# Mutating a nanobody against a DUF2218 domain-containing protein

The target was a DUF2218 domain-containing protein from Actinomycetes, possibly a single domain of it: MTFVSEGTSATDRAERYGSQLVKHFTHKDLEGSWEDGRGFVRFSAGLASFTAAPDALRLRVEADSEEGVERLRDVVERHLVRFGTRDELTVTWSDSGSEN

The starting binder was this nanobody (VHH): QVQLVETGGGLVQPGGSLRLSCTASGFTVRDRAMRWVRQAPGKGLEWLSGILGLRGYTTYADSVKGRFTISRDNAKNTLYLQMNSLQPDDTAVYFCAAEADPDGGVLYPGGIKLYWGQGTQVTVSS

A model of the two together, with the target as the first chain:
């Protein structure tokens, strides 16, 4: 059973913040990449993926449990908010839900 | 230097209420998965409740759901456990605990390391 949550952070600097997120975690030896406005990081708890749009960074997290999705949302949101303190970044998430 | 200090324990009659506090230093409670755990005399550790992340997502063990409420005050860097409808079986030492790495549960396979408080005694008795 896979739980999924999607999020959005309004910013005109989505490419910068998305690539910064991926680089931060790949420097911690996690699998990930950023190319052409899209990227991902594979955590032990599950997968986070990102898409840069002109006015937002779009986020998606998925895991095998509801707690796993909550942990991924927290890790990604905490880092984005910290990186984007000057821009006062926030993240809006959908409720987590089972896809199976 | 990380420190967790529990207060608010004591003697209470059956059916009564008590509020435990856990004041943290050396880290921000908002940034860590935090939990309450208890140990009754002669028993192992029993997880009770947790709060996770910037949004304060809460979870509860079935044994306390509906009676206990976890919360936090980020301005005071303090975690709380409101305990209602207390019964003699709730008699225990109550600990707060924090995950040592805010990202540890998602970064690496393996166990989660915890910082622990020293505990506060709760006794429910006539």
């Amino acid at each position: 059973m896979t739980f999924v949550s999607e999020g959005t952070s309004a910013t005109d600097r989505a490419e910068r913040y998305g690539s910064q997120l991926v680089k931060h975690f790949t420097h911690k030896d996690l699998e990930g990449s950023w190319e052409d406005g899209r990227g991902f990081v594979r955590f032990s708890a599950g997968l986070a993926s990102f898409t840069a749009a002109p006015d937002a960074l779009r986020l998606r997290v998925e895991a095998d449990s509801e707690e796993g999705v909550e942990r991924l949302r927290d890790v990604v949101e905490r880092h984005l908010v910290r990186f984007g303190t000057r821009d006062e970044l926030t993240v809006t998430w959908s409720d987590s839900g089972s896809e199976n | 230097q990380v420190q967790l200090v529990e207060t608010g324990g004591g003697l209470v009659q059956p059916g009564g209420s008590l509020r435990l506090s856990c004041t943290a230093s050396g880290f921000t409670v908002r940034d860590r998965a935090m939990r309450w755990v208890r140990q009754a005399p002669g028993k192992g550790l029993e997880w009770l409740s947790g709060i996770l992340g910037l949004r304060g997502y809460t979870t509860y063990a079935d044994s306390v759901k509906g009676r206990f409420t976890i919360s936090r005050d980020n301005a005071k860097n303090t975690l709380y456990l409101q305990m209602n409808s207390l019964q003699p079986d709730d008699t225990a030492v109550y600990f707060c605990a924090a995950e040592a790495d805010p990202d540890g549960g998602v970064l690496y396979p393996g166990g989660i390391k915890l910082y622990w408080g020293q505990g506060t005694q709760v006794t429910v008795s006539s």

Numbering runs sequentially along each chain and follows no antibody scheme. All structures and outcomes here were computed predictions, and none was measured.

The site had two parts. One was a charged helical face, where the target's acidic E66, E70, D74 and E77 lay among basic R71, R73 and R78. Beside it was a hydrophobic patch of F25, L30, F43, L72 and V75, edged by loop residues S44 and A45. The starting nanobody laid CDR2 along the charged face, while CDR3 reached into the patch and formed salt bridges with target R71 and R78.

Each round mutated the current lead, meaning the best design so far, and was judged against it.

## Round 1: R55I/V106Y

R55I in CDR2 and V106Y in CDR3 gave a design inferior to the start by the score. Binder R55 had formed a salt bridge with target E77, hydrogen-bonded to the V91 backbone and rested on W93. Binder V106 had nestled among target F43, A45, R71, L72 and V75. Tyrosine may have been too large for that space, but the variant had no reliable pose to check. The start remained the current lead.

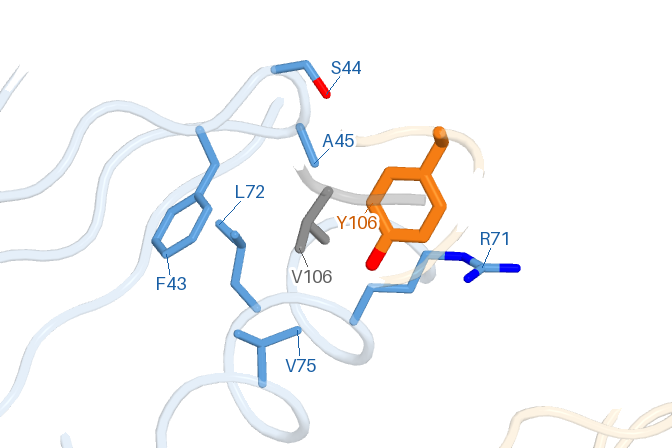
V106Y laid onto the earlier pose, with the old side chain gray, the new one orange and target F43, S44, A45, R71, L72 and V75 blue. Dashes in these pictures mark polar contacts in a single prediction; a bond that most other predictions lack is treated as absent in the text.

## Round 2: L52I/L54W/P109G

By the score, L52I/L54W/P109G was superior, and it became the current lead. In CDR2, I52 lay against target E70 and R71 as leucine had. W54 kept the backbone hydrogen bond to target D74 and the packing on E77 and R78, and also reached V81. In CDR3, G109 exchanged proline's packing on target S44 for a backbone hydrogen bond, while binder V106 lost one of its bonds to S44. Wider hydrophobic coverage or a more flexible loop could have helped, but neither was tested alone.

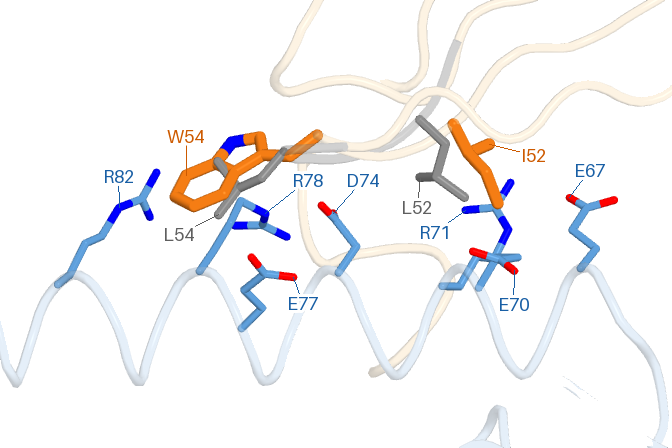
L54W and L52I with target E70, R71, D74, E77 and R78.

## Round 3: A33P/E99D

The A33P/E99D pair proved superior by the score and was carried forward. In CDR1, A33 had only grazed target R71, and proline made no consistent contact. In CDR3, shortening E99 to aspartate reduced a salt bridge with R71 to a marginal touch, so the local contacts did not explain the gain. CDR3 may have settled differently, since binder L107 gained a backbone hydrogen bond with target S44 and binder Y108 met target L30.

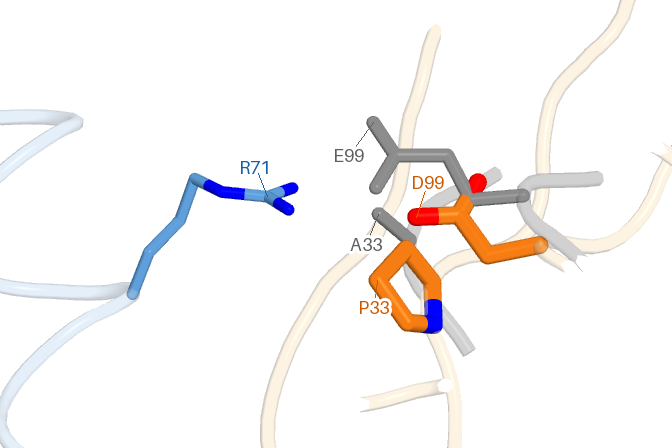
E99D and A33P with target R71.

## Round 4: W54L/Y57K/G105P

W54L/Y57K/G105P was superior by the score and took over as the current lead. Binder Y57 had lain against three target glutamates, E66, E67 and E70. Lysine formed salt bridges with E66 and E70, a plausible benefit despite the nearby positive charge of R73, although its effect was not isolated.

Back as leucine, binder position 54 still covered target E77, R78 and V81 but lost its hydrogen bond to D74. P105 in CDR3, like the glycine before it, only brushed target S44 and R71. In this design, binder D99 was also modelled in a salt bridge with R71.

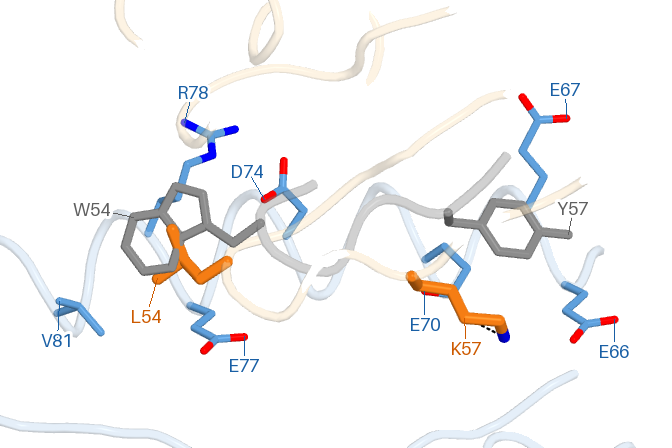
W54L and Y57K with target E66, E67, E70, D74, E77, R78 and V81.

## Round 5: L54D/P102L

With L54D/P102L, the design was far inferior by the score, and both mutations were dropped. Aspartate gave up binder L54's packing on target E77, R78 and V81 and put a negative charge beside E77. Binder K57 also lost its bridge to target E70. In CDR3, L102 leaned on target R78, which proline had hardly reached, but this apparently could not offset the repulsion and lost packing.

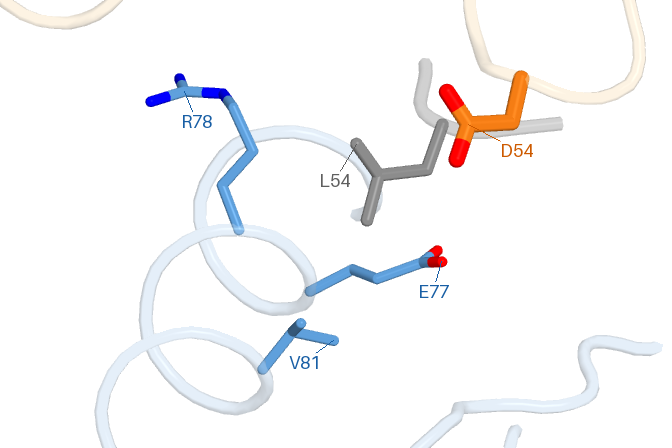
L54D with target E77, R78 and V81.

## Round 6: R55P/K57R/D99N

R55P/K57R/D99N came out far inferior by the score, leaving the current lead in place. In that lead, binder R55 merely sat near target R73, while K57 paired with target E66 and E70, and D99 with target R71. The variant could not be placed with confidence. Asparagine removed a complementary charge and proline may have distorted CDR2, but the cause stayed unresolved.

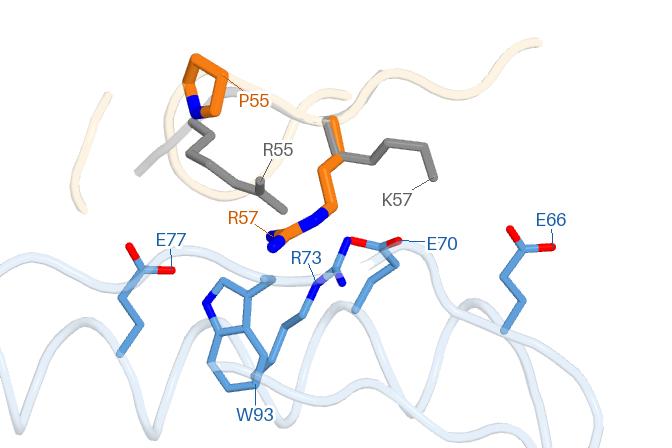
K57R and R55P laid onto the earlier pose, with target E66, E70, R73, E77 and W93.

## Round 7: I52Q/G53R/L54Y

Three adjacent CDR2 mutations, I52Q/G53R/L54Y, were together far inferior by the score and were discarded. R53 gained a salt bridge with target D74, which glycine had only skimmed, but also approached the like charge of R78. Q52 touched target E70 in place of R71 and D74, and Y54 lost leucine's packing on E77, R78 and V81. The bridges from binder K57 to target E70 and binder D99 to target R71 vanished too, so the new ion pair probably came at too high a price.

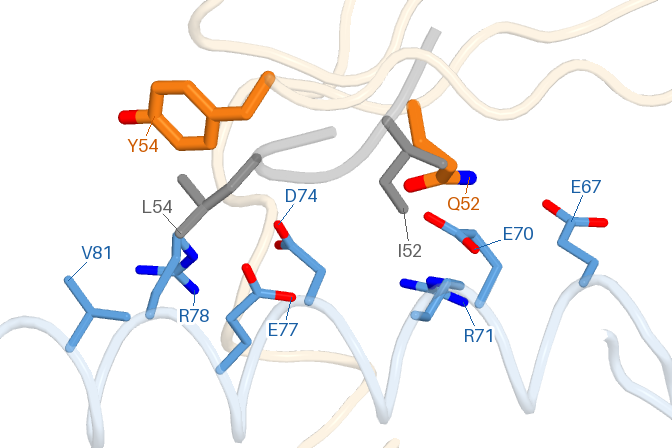
L54Y and I52Q with target E70, R71, D74, E77, R78 and V81.

## Round 8: K57I/L107H

The score put K57I/L107H far below the current lead, which stood. Binder L107 had lain against target F25, K28, L30 and F43, a largely nonpolar surface likely to suit histidine less well. Isoleucine at binder position 57 could not form lysine's salt bridges. Both parts of the interface may have suffered, though no dependable pose emerged to show it.

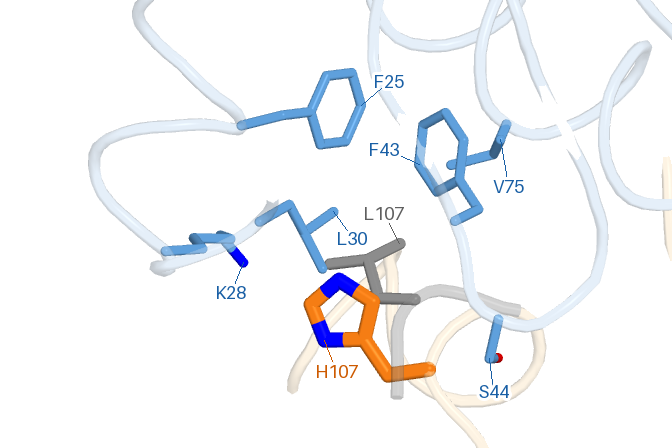
L107H with target F25, K28, L30, F43, S44 and V75.

## Round 9: D99Q/V106H/Y108D

In CDR3, D99Q/V106H/Y108D was far inferior by the score and was not kept. D99 had paired with target R71, V106 had fitted against A45, R71, L72 and V75, and Y108 had covered L30 while hydrogen-bonding to the K28 backbone. The variant's placement was uncertain. Neutralizing the acid and putting polar groups on hydrophobic surfaces were both plausible costs.

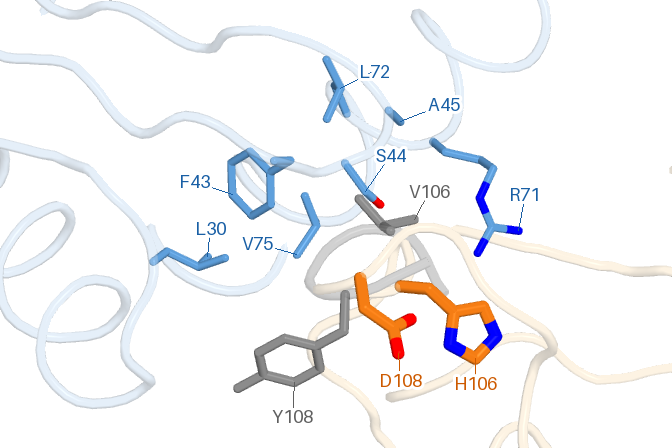
V106H and Y108D with target L30, F43, S44, A45, R71, L72 and V75.

## Round 10: D31E/R35Y/L54I

By the score, D31E/R35Y/L54I was far inferior, so the current lead was unchanged. In CDR1, E31 grazed target R78 as aspartate had, and Y35 removed a positive charge near target R71 without making a steady contact. Binder I54 touched the same residues as leucine. Elsewhere, binder R55 gained a bridge to target E77 and binder L107 lost contact with target K28. These modest shifts did not explain so large a drop.

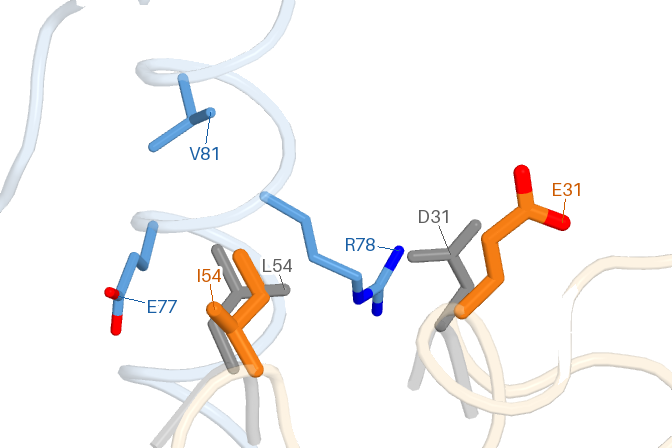
L54I and D31E with target E77, R78 and V81.

## Round 11: R55M/Y108K

R55M/Y108K was inferior by the score and was set aside. Methionine removed the binder's positive charge near target R73 but scarcely reached E77. Binder K108 kept the hydrogen bond to the target K28 backbone while losing tyrosine's packing on L30, and neighboring L107 lost its contact with K28. This suggested that the aromatic ring contributed something beyond the hydrogen bond.

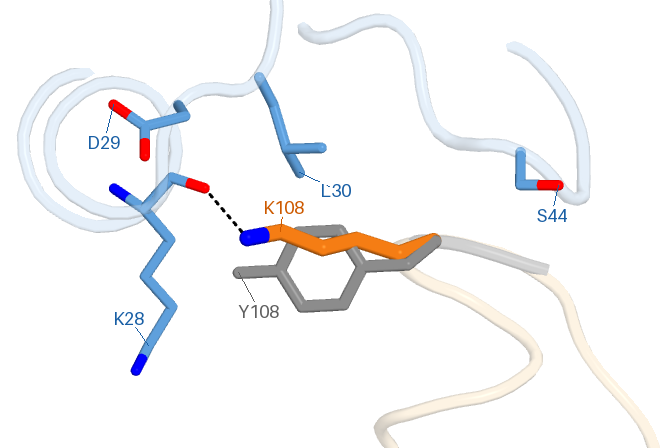
Y108K with target K28, D29, L30 and S44.

## Round 12: R55G/K57F/D99E

The R55G/K57F/D99E variant, inferior by the score, did not replace the current lead. Binder E99 preserved the bridge to target R71, and G55, without arginine's charge near R73, made no lasting contact. F57 still rested on target E70 but could not pair with it or with E66. Losing those bridges was a likely cost, perhaps alongside a looser CDR2.

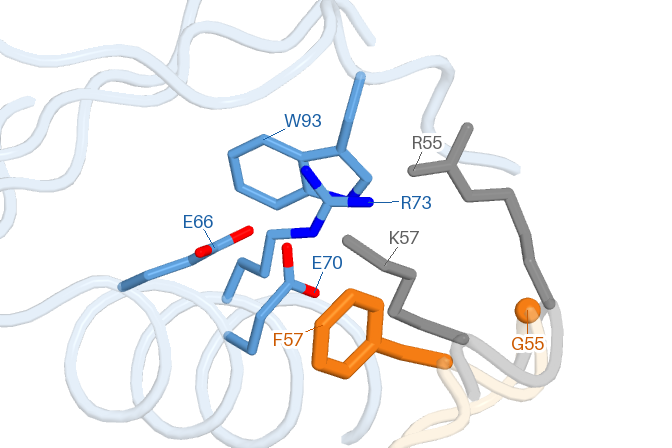
K57F and R55G with target E66, E70, R73 and W93.

## Round 13: R55S/G109R/I112T

Combining R55S, G109R and I112T gave a design far inferior by the score, and none was retained. Binder R55 had been near target R73, and I112 in CDR3 had only brushed R71, whereas G109 had hydrogen-bonded to target S44 through its backbone. Arginine may not have tolerated the shape or space available to glycine, but without a trustworthy pose this remained a guess.

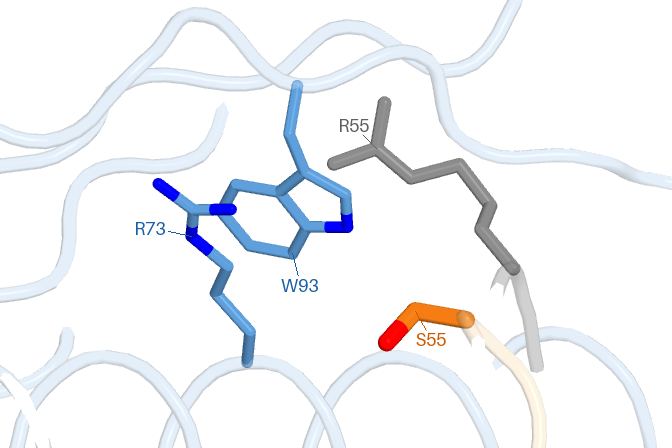
R55S with target R73 and W93.

## Round 14: L54Q/K57H

Against the current lead, L54Q/K57H was inferior by the score and went no further. Binder Q54 held on to target E77 but lost R78 and V81. H57, probably mostly neutral, touched target E70 without either of lysine's salt bridges. Both losses could have mattered, despite new packing between binder P102 and target R78.

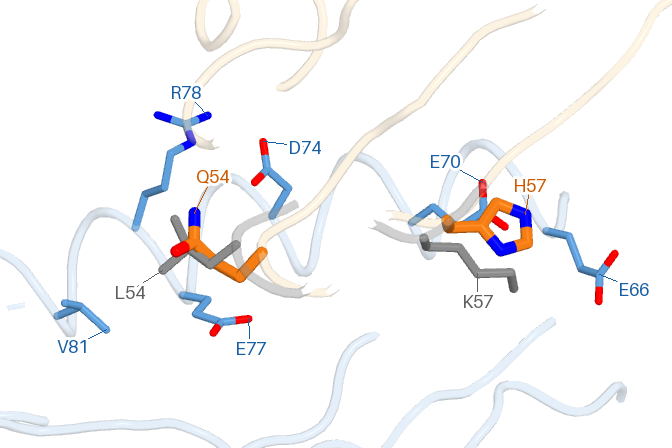
L54Q and K57H with target E66, E70, D74, E77, R78 and V81.

## Round 15: L54W/K57R/L107F

L54W/K57R/L107F turned out inferior by the score, and the current lead stayed. Binder F107 kept all of leucine's contacts and added target V75. In CDR2, however, W54 lost the packing on target R78, and R57 bridged E70 but not E66. Those losses may have outweighed the added contact, leaving phenylalanine's own effect unknown.

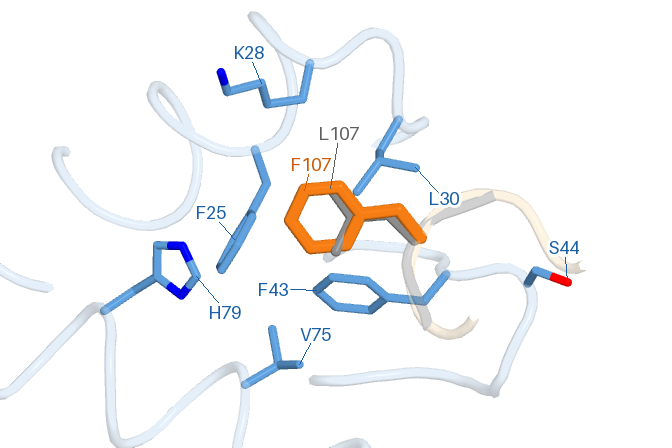
L107F with target F25, K28, L30, F43, S44, V75 and H79.

## Round 16: G53P/D103A

G53P/D103A was far inferior by the score and was rejected. Binder G53 had lain at the edge of target D74, and D103 in CDR3 had formed a salt bridge with target R78. Alanine could not supply that charge, and proline may have strained CDR2. No reliable pose was available to separate the two ideas.

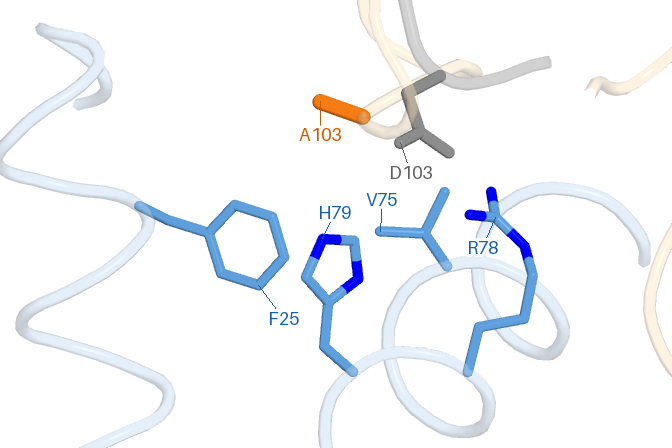
D103A with target F25, V75, R78 and H79.

## The final design

The best design came from round 4 and was far superior to the start by the score, with a confidently predicted interface. It carried A33P/L52I/Y57K/E99D/G105P/P109G, position 54 having returned to leucine.

Its sequence was: QVQLVETGGGLVQPGGSLRLSCTASGFTVRDRPMRWVRQAPGKGLEWLSGIIGLRGKTTYADSVKGRFTISRDNAKNTLYLQMNSLQPDDTAVYFCAADADPDGPVLYGGGIKLYWGQGTQVTVSS

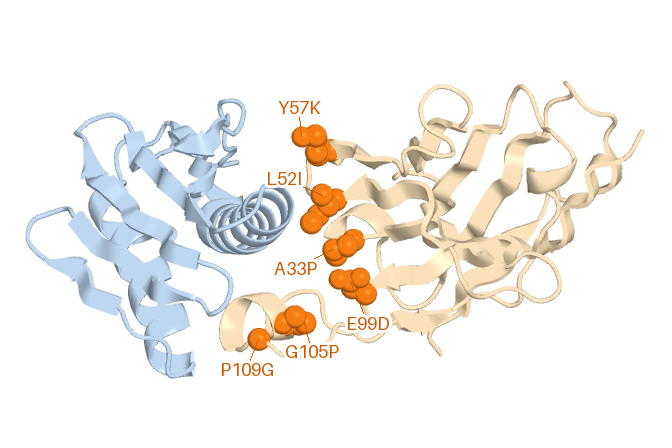
The whole final complex, with the target pale blue, the binder pale orange and the side chains that differ from the start as orange spheres.

## What this target wants from a binder

On the charged face, the predictions favored matched charges: binder K57 against target E66 and E70, an acid at binder 99 against R71, and binder D103 against R78. They also favored hydrophobic packing from binder I52 and L54, the latter spanning target E77, R78 and V81. Tryptophan at 54 appeared in both a superior and an inferior design, so extra bulk was no dependable gain.

At the hydrophobic patch, the favored arrangement was a compact nonpolar V106, a nonpolar L107 and an aromatic Y108 on the binder. Backbone hydrogen bonds from V106, L107 and G109 tied this stretch to target S44.

The predictions disfavored designs with polar residues at binder 54, bulky or polar ones at 106, histidine at 107, charges at 108 or 109, neutral residues at 99 or 103, or proline at 53 or 55. Every design that replaced K57 was inferior, as was every one that replaced R35 or R55, even though those arginines sat near like charges. Because mutations always came in groups, these preferences are inferences about predicted binding, and no single substitution was tested alone.